Engineer: The target is large ribosomal subunit protein uL13 from the Parcubacteria group.

Target sequence: MPAAITRKIHVVDAAGQTVGRLASSIALILQGKNKAVYAPNRDCGDTVIIKNIRRAVFTGKKIGQKKYFHYSGYPGGMRQDLLQDLWSKNPASVFVRVVKQMLPDNTLRKKWLRRLKFEAEDLKTR

Starting nanobody, numbered sequentially along its chain: QVQLQESGGGLVQAGGSLRLSCAASGTDISGNLVGWYRQAPGKEREFVATIILNISPNYADSVKGRFTISRDNAKNTVYLQMNSLKPEDTAVYYCAVYARGRWGPGKYYPYWGQGTQVTVSS

A model of the two together, with the target as the first chain:
Amino acid sequence: MPAAITRKIHVVDAAGQTVGRLASSIALILQGKNKAVYAPNRDCGDTVIIKNIRRAVFTGKKIGQKKYFHYSGYPGGMRQDLLQDLWSKNPASVFVRVVKQMLPDNTLRKKWLRRLKFEAEDLKTR
Amino acid sequence: QVQLQESGGGLVQAGGSLRLSCAASGTDISGNLVGWYRQAPGKEREFVATIILNISPNYADSVKGRFTISRDNAKNTVYLQMNSLKPEDTAVYYCAVYARGRWGPGKYYPYWGQGTQVTVSS
């Protein structure tokens, strides 16, 4: 008989933290690996609200070099976005991508990412 | 190389206290999930406590209110303060850390210490 899953809400300040290290910790929390009730097929992770995501930092050259590609629909076709441009416009979406890359690709991943939240100010696109 | 060194185990009477230490090298515990686990003879290894970031630690129900996990980032060391010890707390206690390693994603529990024996006499 499984115990009821009790979920907590955590507020985590991203200011000054390295994006990659923070994302890996958030991925572990979302999976519930820090909890006694953890099991690989059990959705037991907590909710995380990130403060100050715009003040998190990238190490090295990654922000200026990483590119994302998409079809724009305009004449001329394929376009690319630099990580630095995406970060300036929508840092929450970039952080979600980084966390997603650190989560196992299974049916629970969507549920885990749903519990990764941000302050309203950080959700505005620029 | 990630290495973990537990210490502080020993023999203690029921009701007594011990403080376990886990000194880490090759990784920074402030950025990683760190925990304590224990294994009694003839039983599977079980969760005791974990600490990650600045959020509330998690504890097994059997140790809540008696055990406290903490860390000292300057010493790169994690502690388990064990109070009101009971004979059923007798086990080998292991420290574990999720750190980047050679295991693909590198975010799972790949690194364990050698363990320290805690024996609680009645």

Analyst: All structures and binding effects here are computed predictions, not laboratory measurements.

Engineer: The binder's Ile52, in CDR2, rests against target Ser25, Leu28, Ile29 and Asn34. Is predicted binding gained or reduced with I52D?

Analyst: Greatly reduced, and no reliable pose emerges. Burying a charge beside the target's leucine and isoleucine is probably costly.

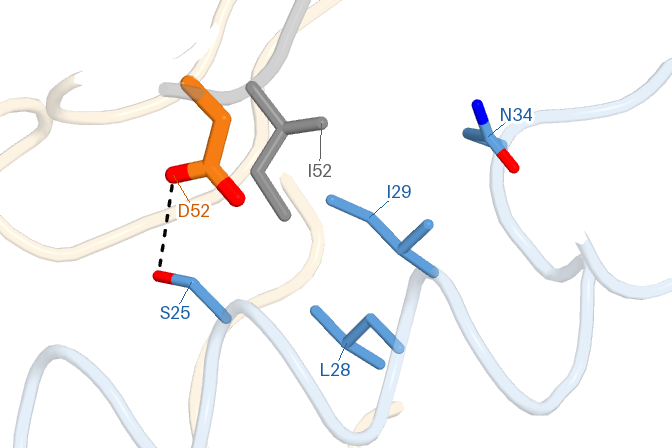
I52D near target Ser25, Leu28, Ile29 and Asn34, with the old side chain gray, the new orange and target residues blue. These views use one predicted model apiece and draw its polar contacts as dashes; the text follows the consensus of the predictions, so the two can differ.

Engineer: Tyr98 in CDR3 contacts target Leu28 and Lys33. Is the Y98F mutant predicted to bind less or more avidly?

Analyst: About equally, so the starting design remains our template. Phe98 only grazes Leu28, suggesting that the hydroxyl and the Lys33 contact contribute little.

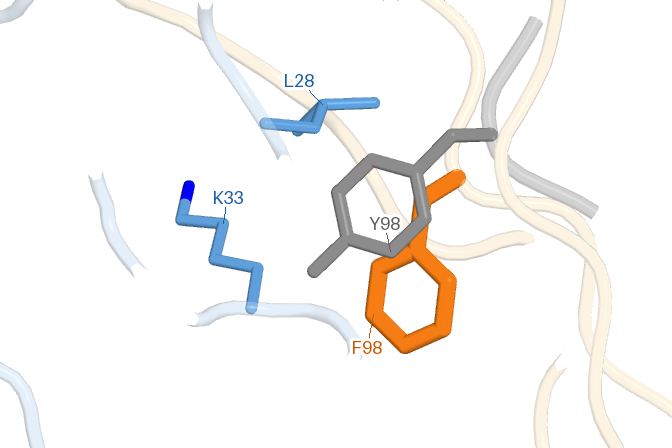
Y98F with target Leu28 and Lys33.

Engineer: Gly31 in CDR1 makes a backbone hydrogen bond to target Ser25, while CDR2's Tyr59 has no steady contact. Does G31S/Y59N leave predicted binding unchanged?

Analyst: No, it goes down. Ser31 keeps the bond and reaches target Arg21, and Asn59 stays unengaged. Binder Asn58 loses its packing against target Asn34, which may matter, but neither substitution can be singled out.

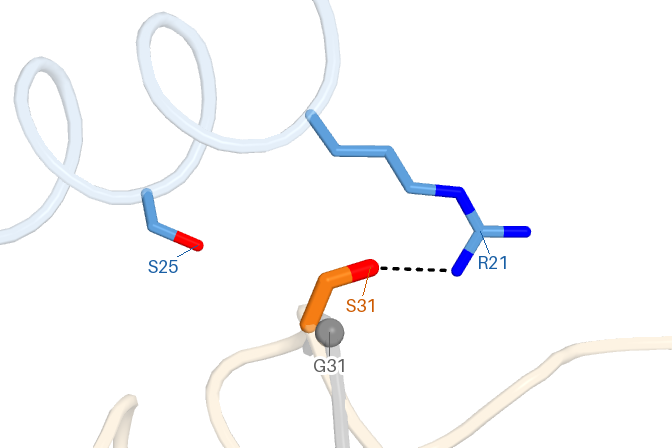
G31S with target Arg21 and Ser25.

Engineer: Would G31A/I55K be a step backward? It changes the same glycine and CDR2's Ile55, which lies against target His10 and Ile29.

Analyst: Yes, predicted binding worsens sharply, with no dependable pose. Lysine may suit that largely nonpolar patch poorly, though alanine could contribute.

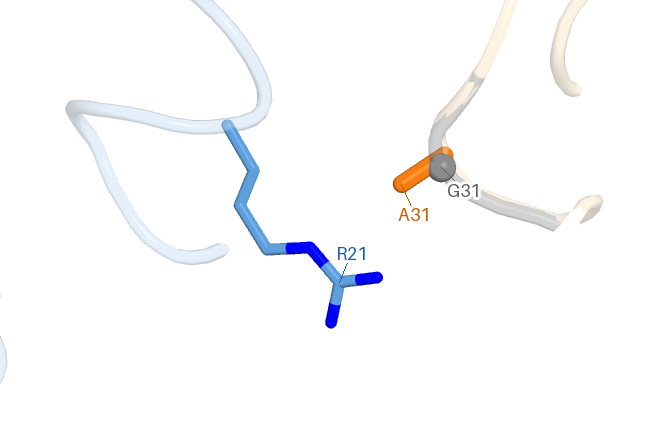
G31A overlaid on the earlier pose, beside target Arg21.

Engineer: CDR1's Leu33 touches target Lys33 and Asn34. Is L33R expected to bind more tightly than the template?

Analyst: No, far more weakly, and its placement is uncertain. A positive charge beside the target's lysine is a plausible cause.

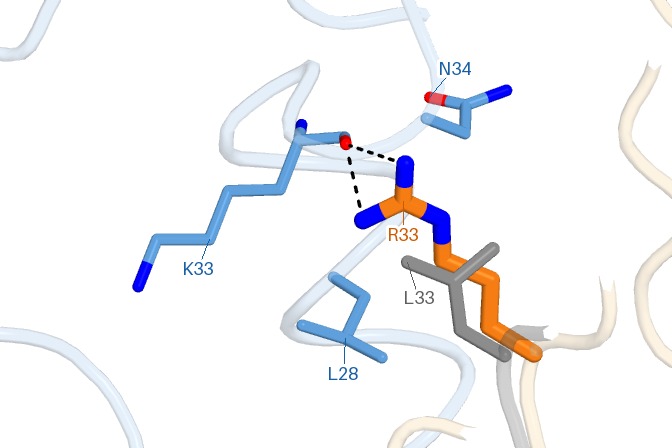
L33R with target Leu28, Lys33 and Asn34.

Engineer: Binder Gly31 bonds to target Ser25, and CDR3's Ala99 has no stable contact. Is G31T/A99V predicted to be a better binder?

Analyst: Yes, and it becomes the template. Thr31 keeps the backbone bond and meets target Arg21, while Val99 stays unengaged. Binder Arg100 gains target Met102, and binder Tyr108 gains hydrogen bonds to target Ser24, while binder Tyr98 leaves Leu28 and Lys33. Added packing or a shifted CDR3 could explain the gain.

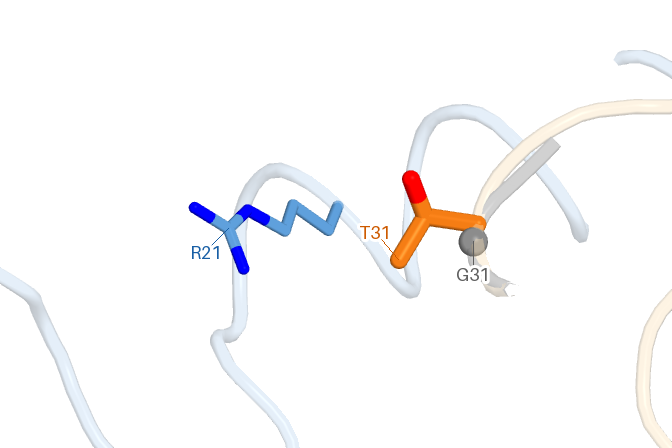
G31T with target Arg21.

Engineer: CDR2's Leu53 nestles against target Val12, Leu22 and Ser25, and CDR3's Pro105 against target Met102. Is predicted binding gained or reduced with L53Y/P105I?

Analyst: Reduced by a wide margin, with no trustworthy pose. Tyrosine may be too bulky, or losing proline may unsettle the loop.

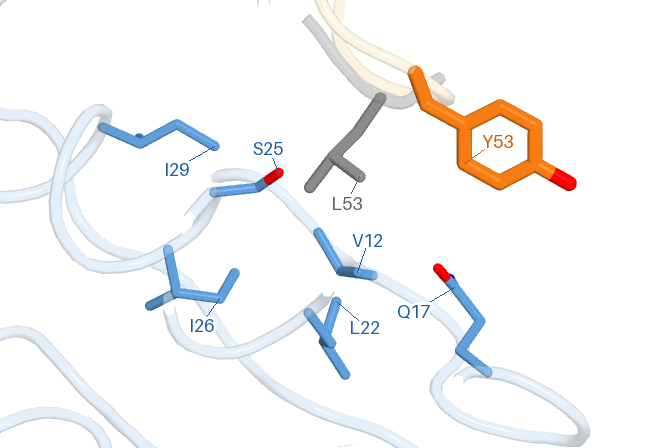
L53Y overlaid on the earlier pose, among target Val12, Gln17, Leu22, Ser25, Ile26 and Ile29.

Engineer: CDR3's Tyr108 touches target Leu28 and hydrogen-bonds to Ser24's backbone and side chain. Is Y108N expected to bind less or more avidly?

Analyst: More avidly, so it joins the template. Asn108 merely brushes target Lys33, but binder Arg100 now meets target Gly20 and Ser24. The smaller residue may let CDR3 settle better.

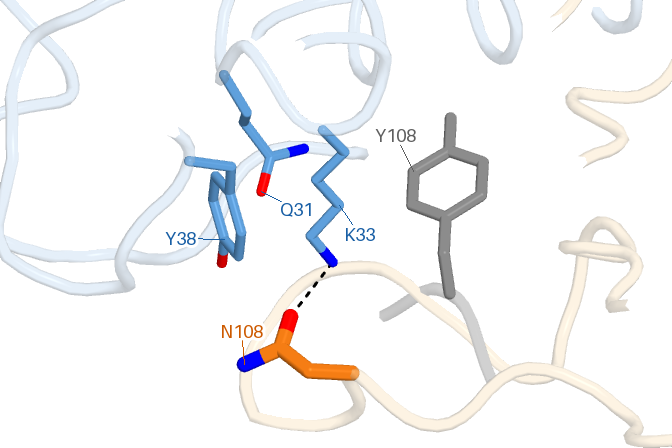
Y108N near target Gln31, Lys33 and Tyr38, with the old binder overlaid on the new pose.

Engineer: Binder Leu33 now contacts target Leu28, Lys33 and Asn34. CDR2's Asn58 bonds to Asn34's backbone and touches both it and target Lys35. Does L33K/N58H leave predicted binding unchanged?

Analyst: No, it drops steeply, leaving no reliable pose. This echoes L33R, suggesting that positive charge is unwelcome there, although histidine may also hurt.

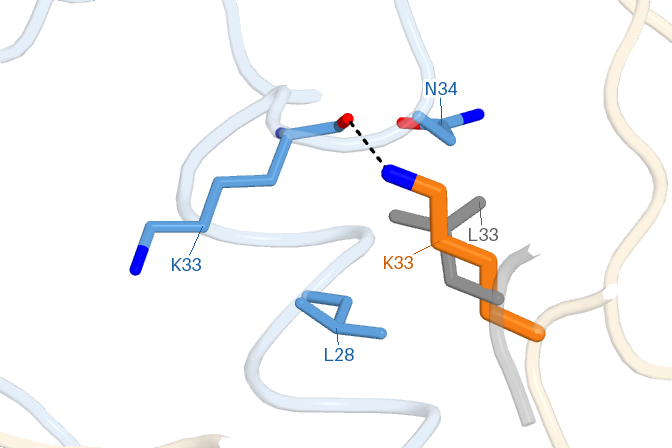
L33K with target Leu28, Lys33 and Asn34.

Engineer: Like Asn58, CDR2's Thr50 touches target Asn34 and bonds to its backbone. Is T50S/N58D predicted to be a better binder than the template?

Analyst: Yes, and both substitutions carry forward. Ser50 keeps threonine's contacts. Asp58 bonds instead to target Ala36's backbone and stays against Lys35, while binder Asp28 regains its original salt bridge with target Arg21. Negative charge near lysine may help, but its effect isn't isolated.

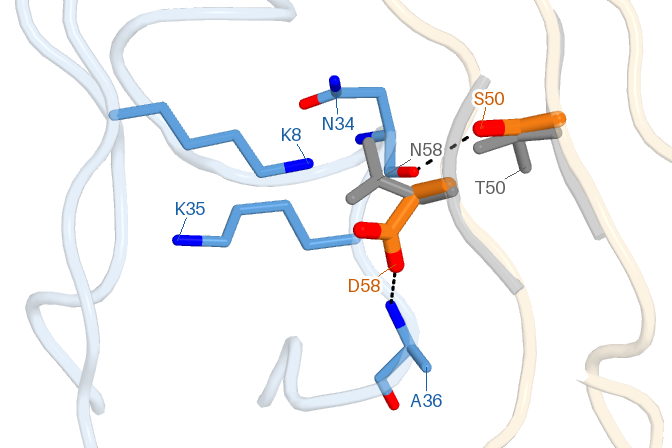
T50S/N58D with target Lys8, Asn34, Lys35 and Ala36.

Engineer: In this template, binder Asn108 bonds to target Ser24 and touches Leu28, while binder Ile55 still meets His10 and Ile29. Would I55V/N108Y be a step backward?

Analyst: Yes, predicted binding worsens greatly. Val55 keeps both neighbors and Tyr108 adds contact with Ser24, but binder Leu53 loses target Val12. Looser CDR2 packing may contribute.

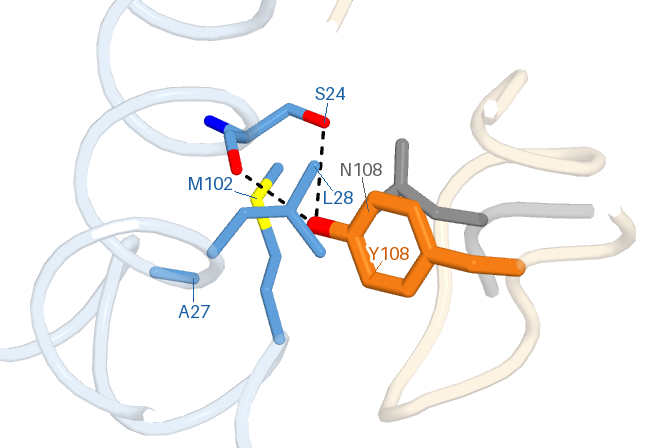
N108Y with target Ser24, Ala27, Leu28 and Met102.

Engineer: Binder Pro105 now only skims target Gln101 and Met102. With the same Asn108 change, is P105R/N108Y expected to bind more tightly?

Analyst: No, more weakly. Arg105 lies against Gln101 and Tyr108 adds a bond to target Ser24's backbone, so the contacts don't explain the decline.

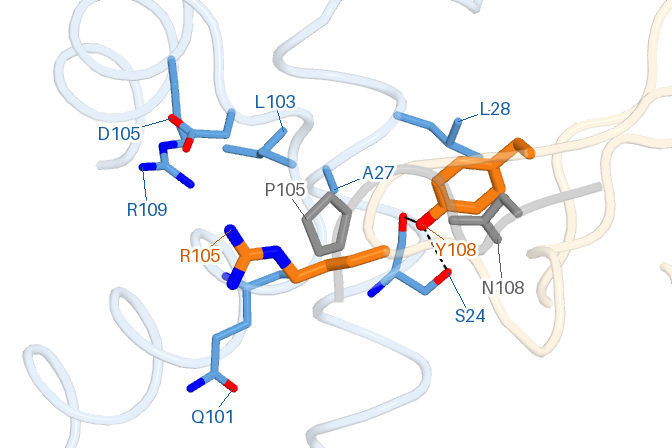
P105R/N108Y with target residues including Ser24, Leu28 and Gln101.

Engineer: CDR3's Trp103 has no lasting target contact, unlike binder Ile55 with His10 and Ile29. Is predicted binding gained or reduced with I55V/W103R?

Analyst: Neither; it's about the same, and the template stays. Val55 retains those contacts and Arg103 makes no steady ones, so valine seems tolerable here.

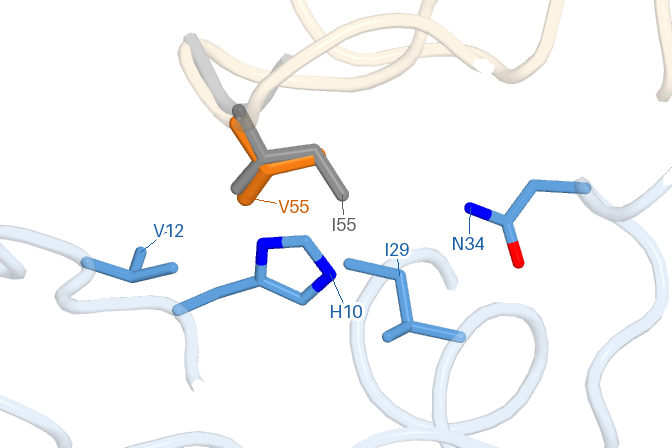
I55V with target His10, Val12, Ile29 and Asn34.

Engineer: Binder Leu33 meets target Leu28, Lys33 and Asn34, and binder Arg100 meets Ser24. Is L33F/R100Y predicted to bind less or more avidly?

Analyst: Less avidly. Tyr100 spreads over target Gly20, Arg21, Ser24 and Met102, and binder Asp28 adds a backbone bond to Arg21, but Phe33 loses target Lys33. Either ring may fit awkwardly despite the wider contact.

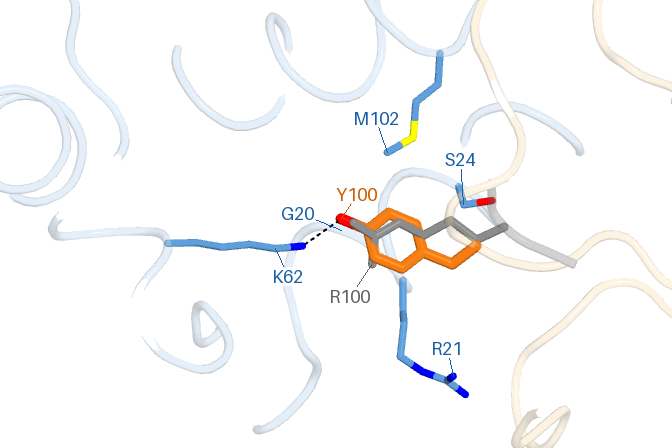
R100Y with target Gly20, Arg21, Ser24, Lys62 and Met102.

Engineer: Does N108Y alone, replacing the asparagine against target Ser24 and Leu28, leave predicted binding unchanged?

Analyst: No, it goes down. Tyr108 keeps those contacts and adds a bond to Ser24's backbone, so contacts alone don't account for it. Its bulk may strain CDR3, which could also contribute in both double mutants carrying N108Y.

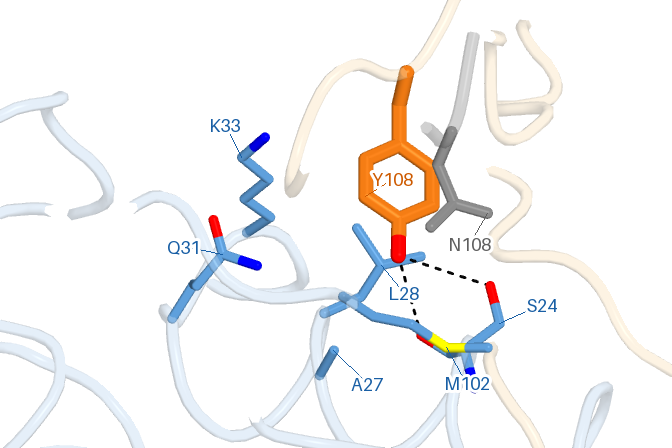
N108Y with target Ser24, Ala27, Leu28, Gln31, Lys33 and Met102.

Engineer: Binder Leu33 and Ile52 share target Leu28 and Asn34 among their neighbors. Is L33F/I52P predicted to be a better binder?

Analyst: No, a far poorer one, without a convincing pose. Proline may distort CDR2 and remove packing, and phenylalanine may add to the damage.

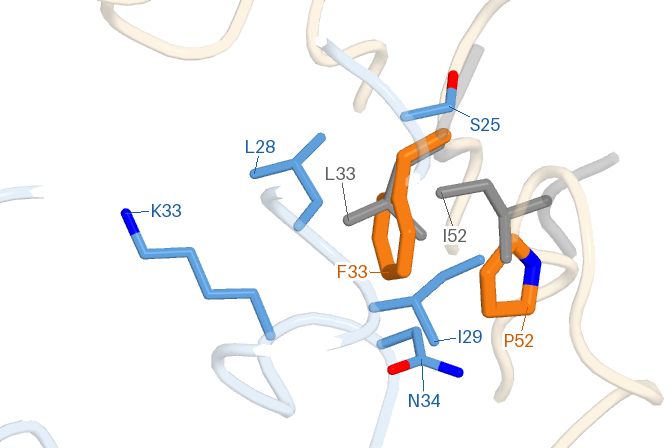
L33F/I52P overlaid on the earlier pose, with target Ser25, Leu28, Ile29, Lys33 and Asn34.

Engineer: Which design is best overall?

Analyst: The template carrying G31T/T50S/N58D/A99V/Y108N. It is predicted to bind far better than the start, with a confidently modelled interface.

Final sequence: QVQLQESGGGLVQAGGSLRLSCAASGTDISTNLVGWYRQAPGKEREFVASIILNISPDYADSVKGRFTISRDNAKNTVYLQMNSLKPEDTAVYYCAVYVRGRWGPGKNYPYWGQGTQVTVSS

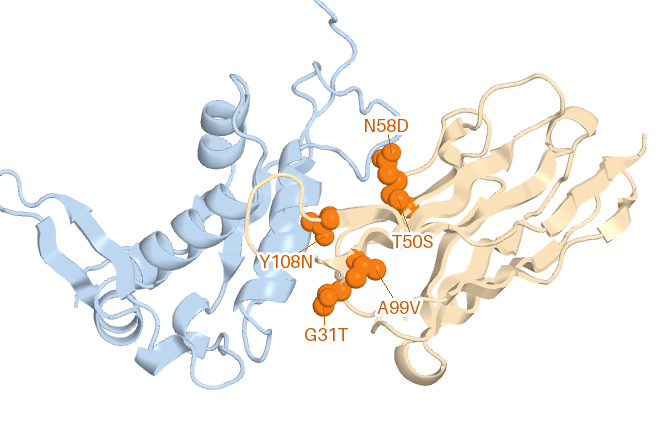
The final complex, with the target pale blue, the binder pale orange and side chains that differ from the start as orange spheres.

Engineer: What does this target want from a binder?

Analyst: The predictions favor aliphatic side chains at binder positions 33, 52, 53 and 55, covering the patch around target Val12, Leu22, Leu28 and Ile29. Binder Phe47, Ser50 and Asp58 hold the target's Asn34 to Ala36 loop through packing and hydrogen bonds to its backbone. Acidic Asp28 and small, polar Thr31 on the binder engage target Arg21, while binder Arg100 and a compact, polar Asn108 meet target Ser24.

They disfavor aspartate at binder position 52, positive charge at 33 and tyrosine at 108. Proline at 52, lysine at 55 and aromatic rings at 33 or 53 also look risky, though that evidence comes only from paired substitutions. Extra contacts alone don't ensure better predicted binding.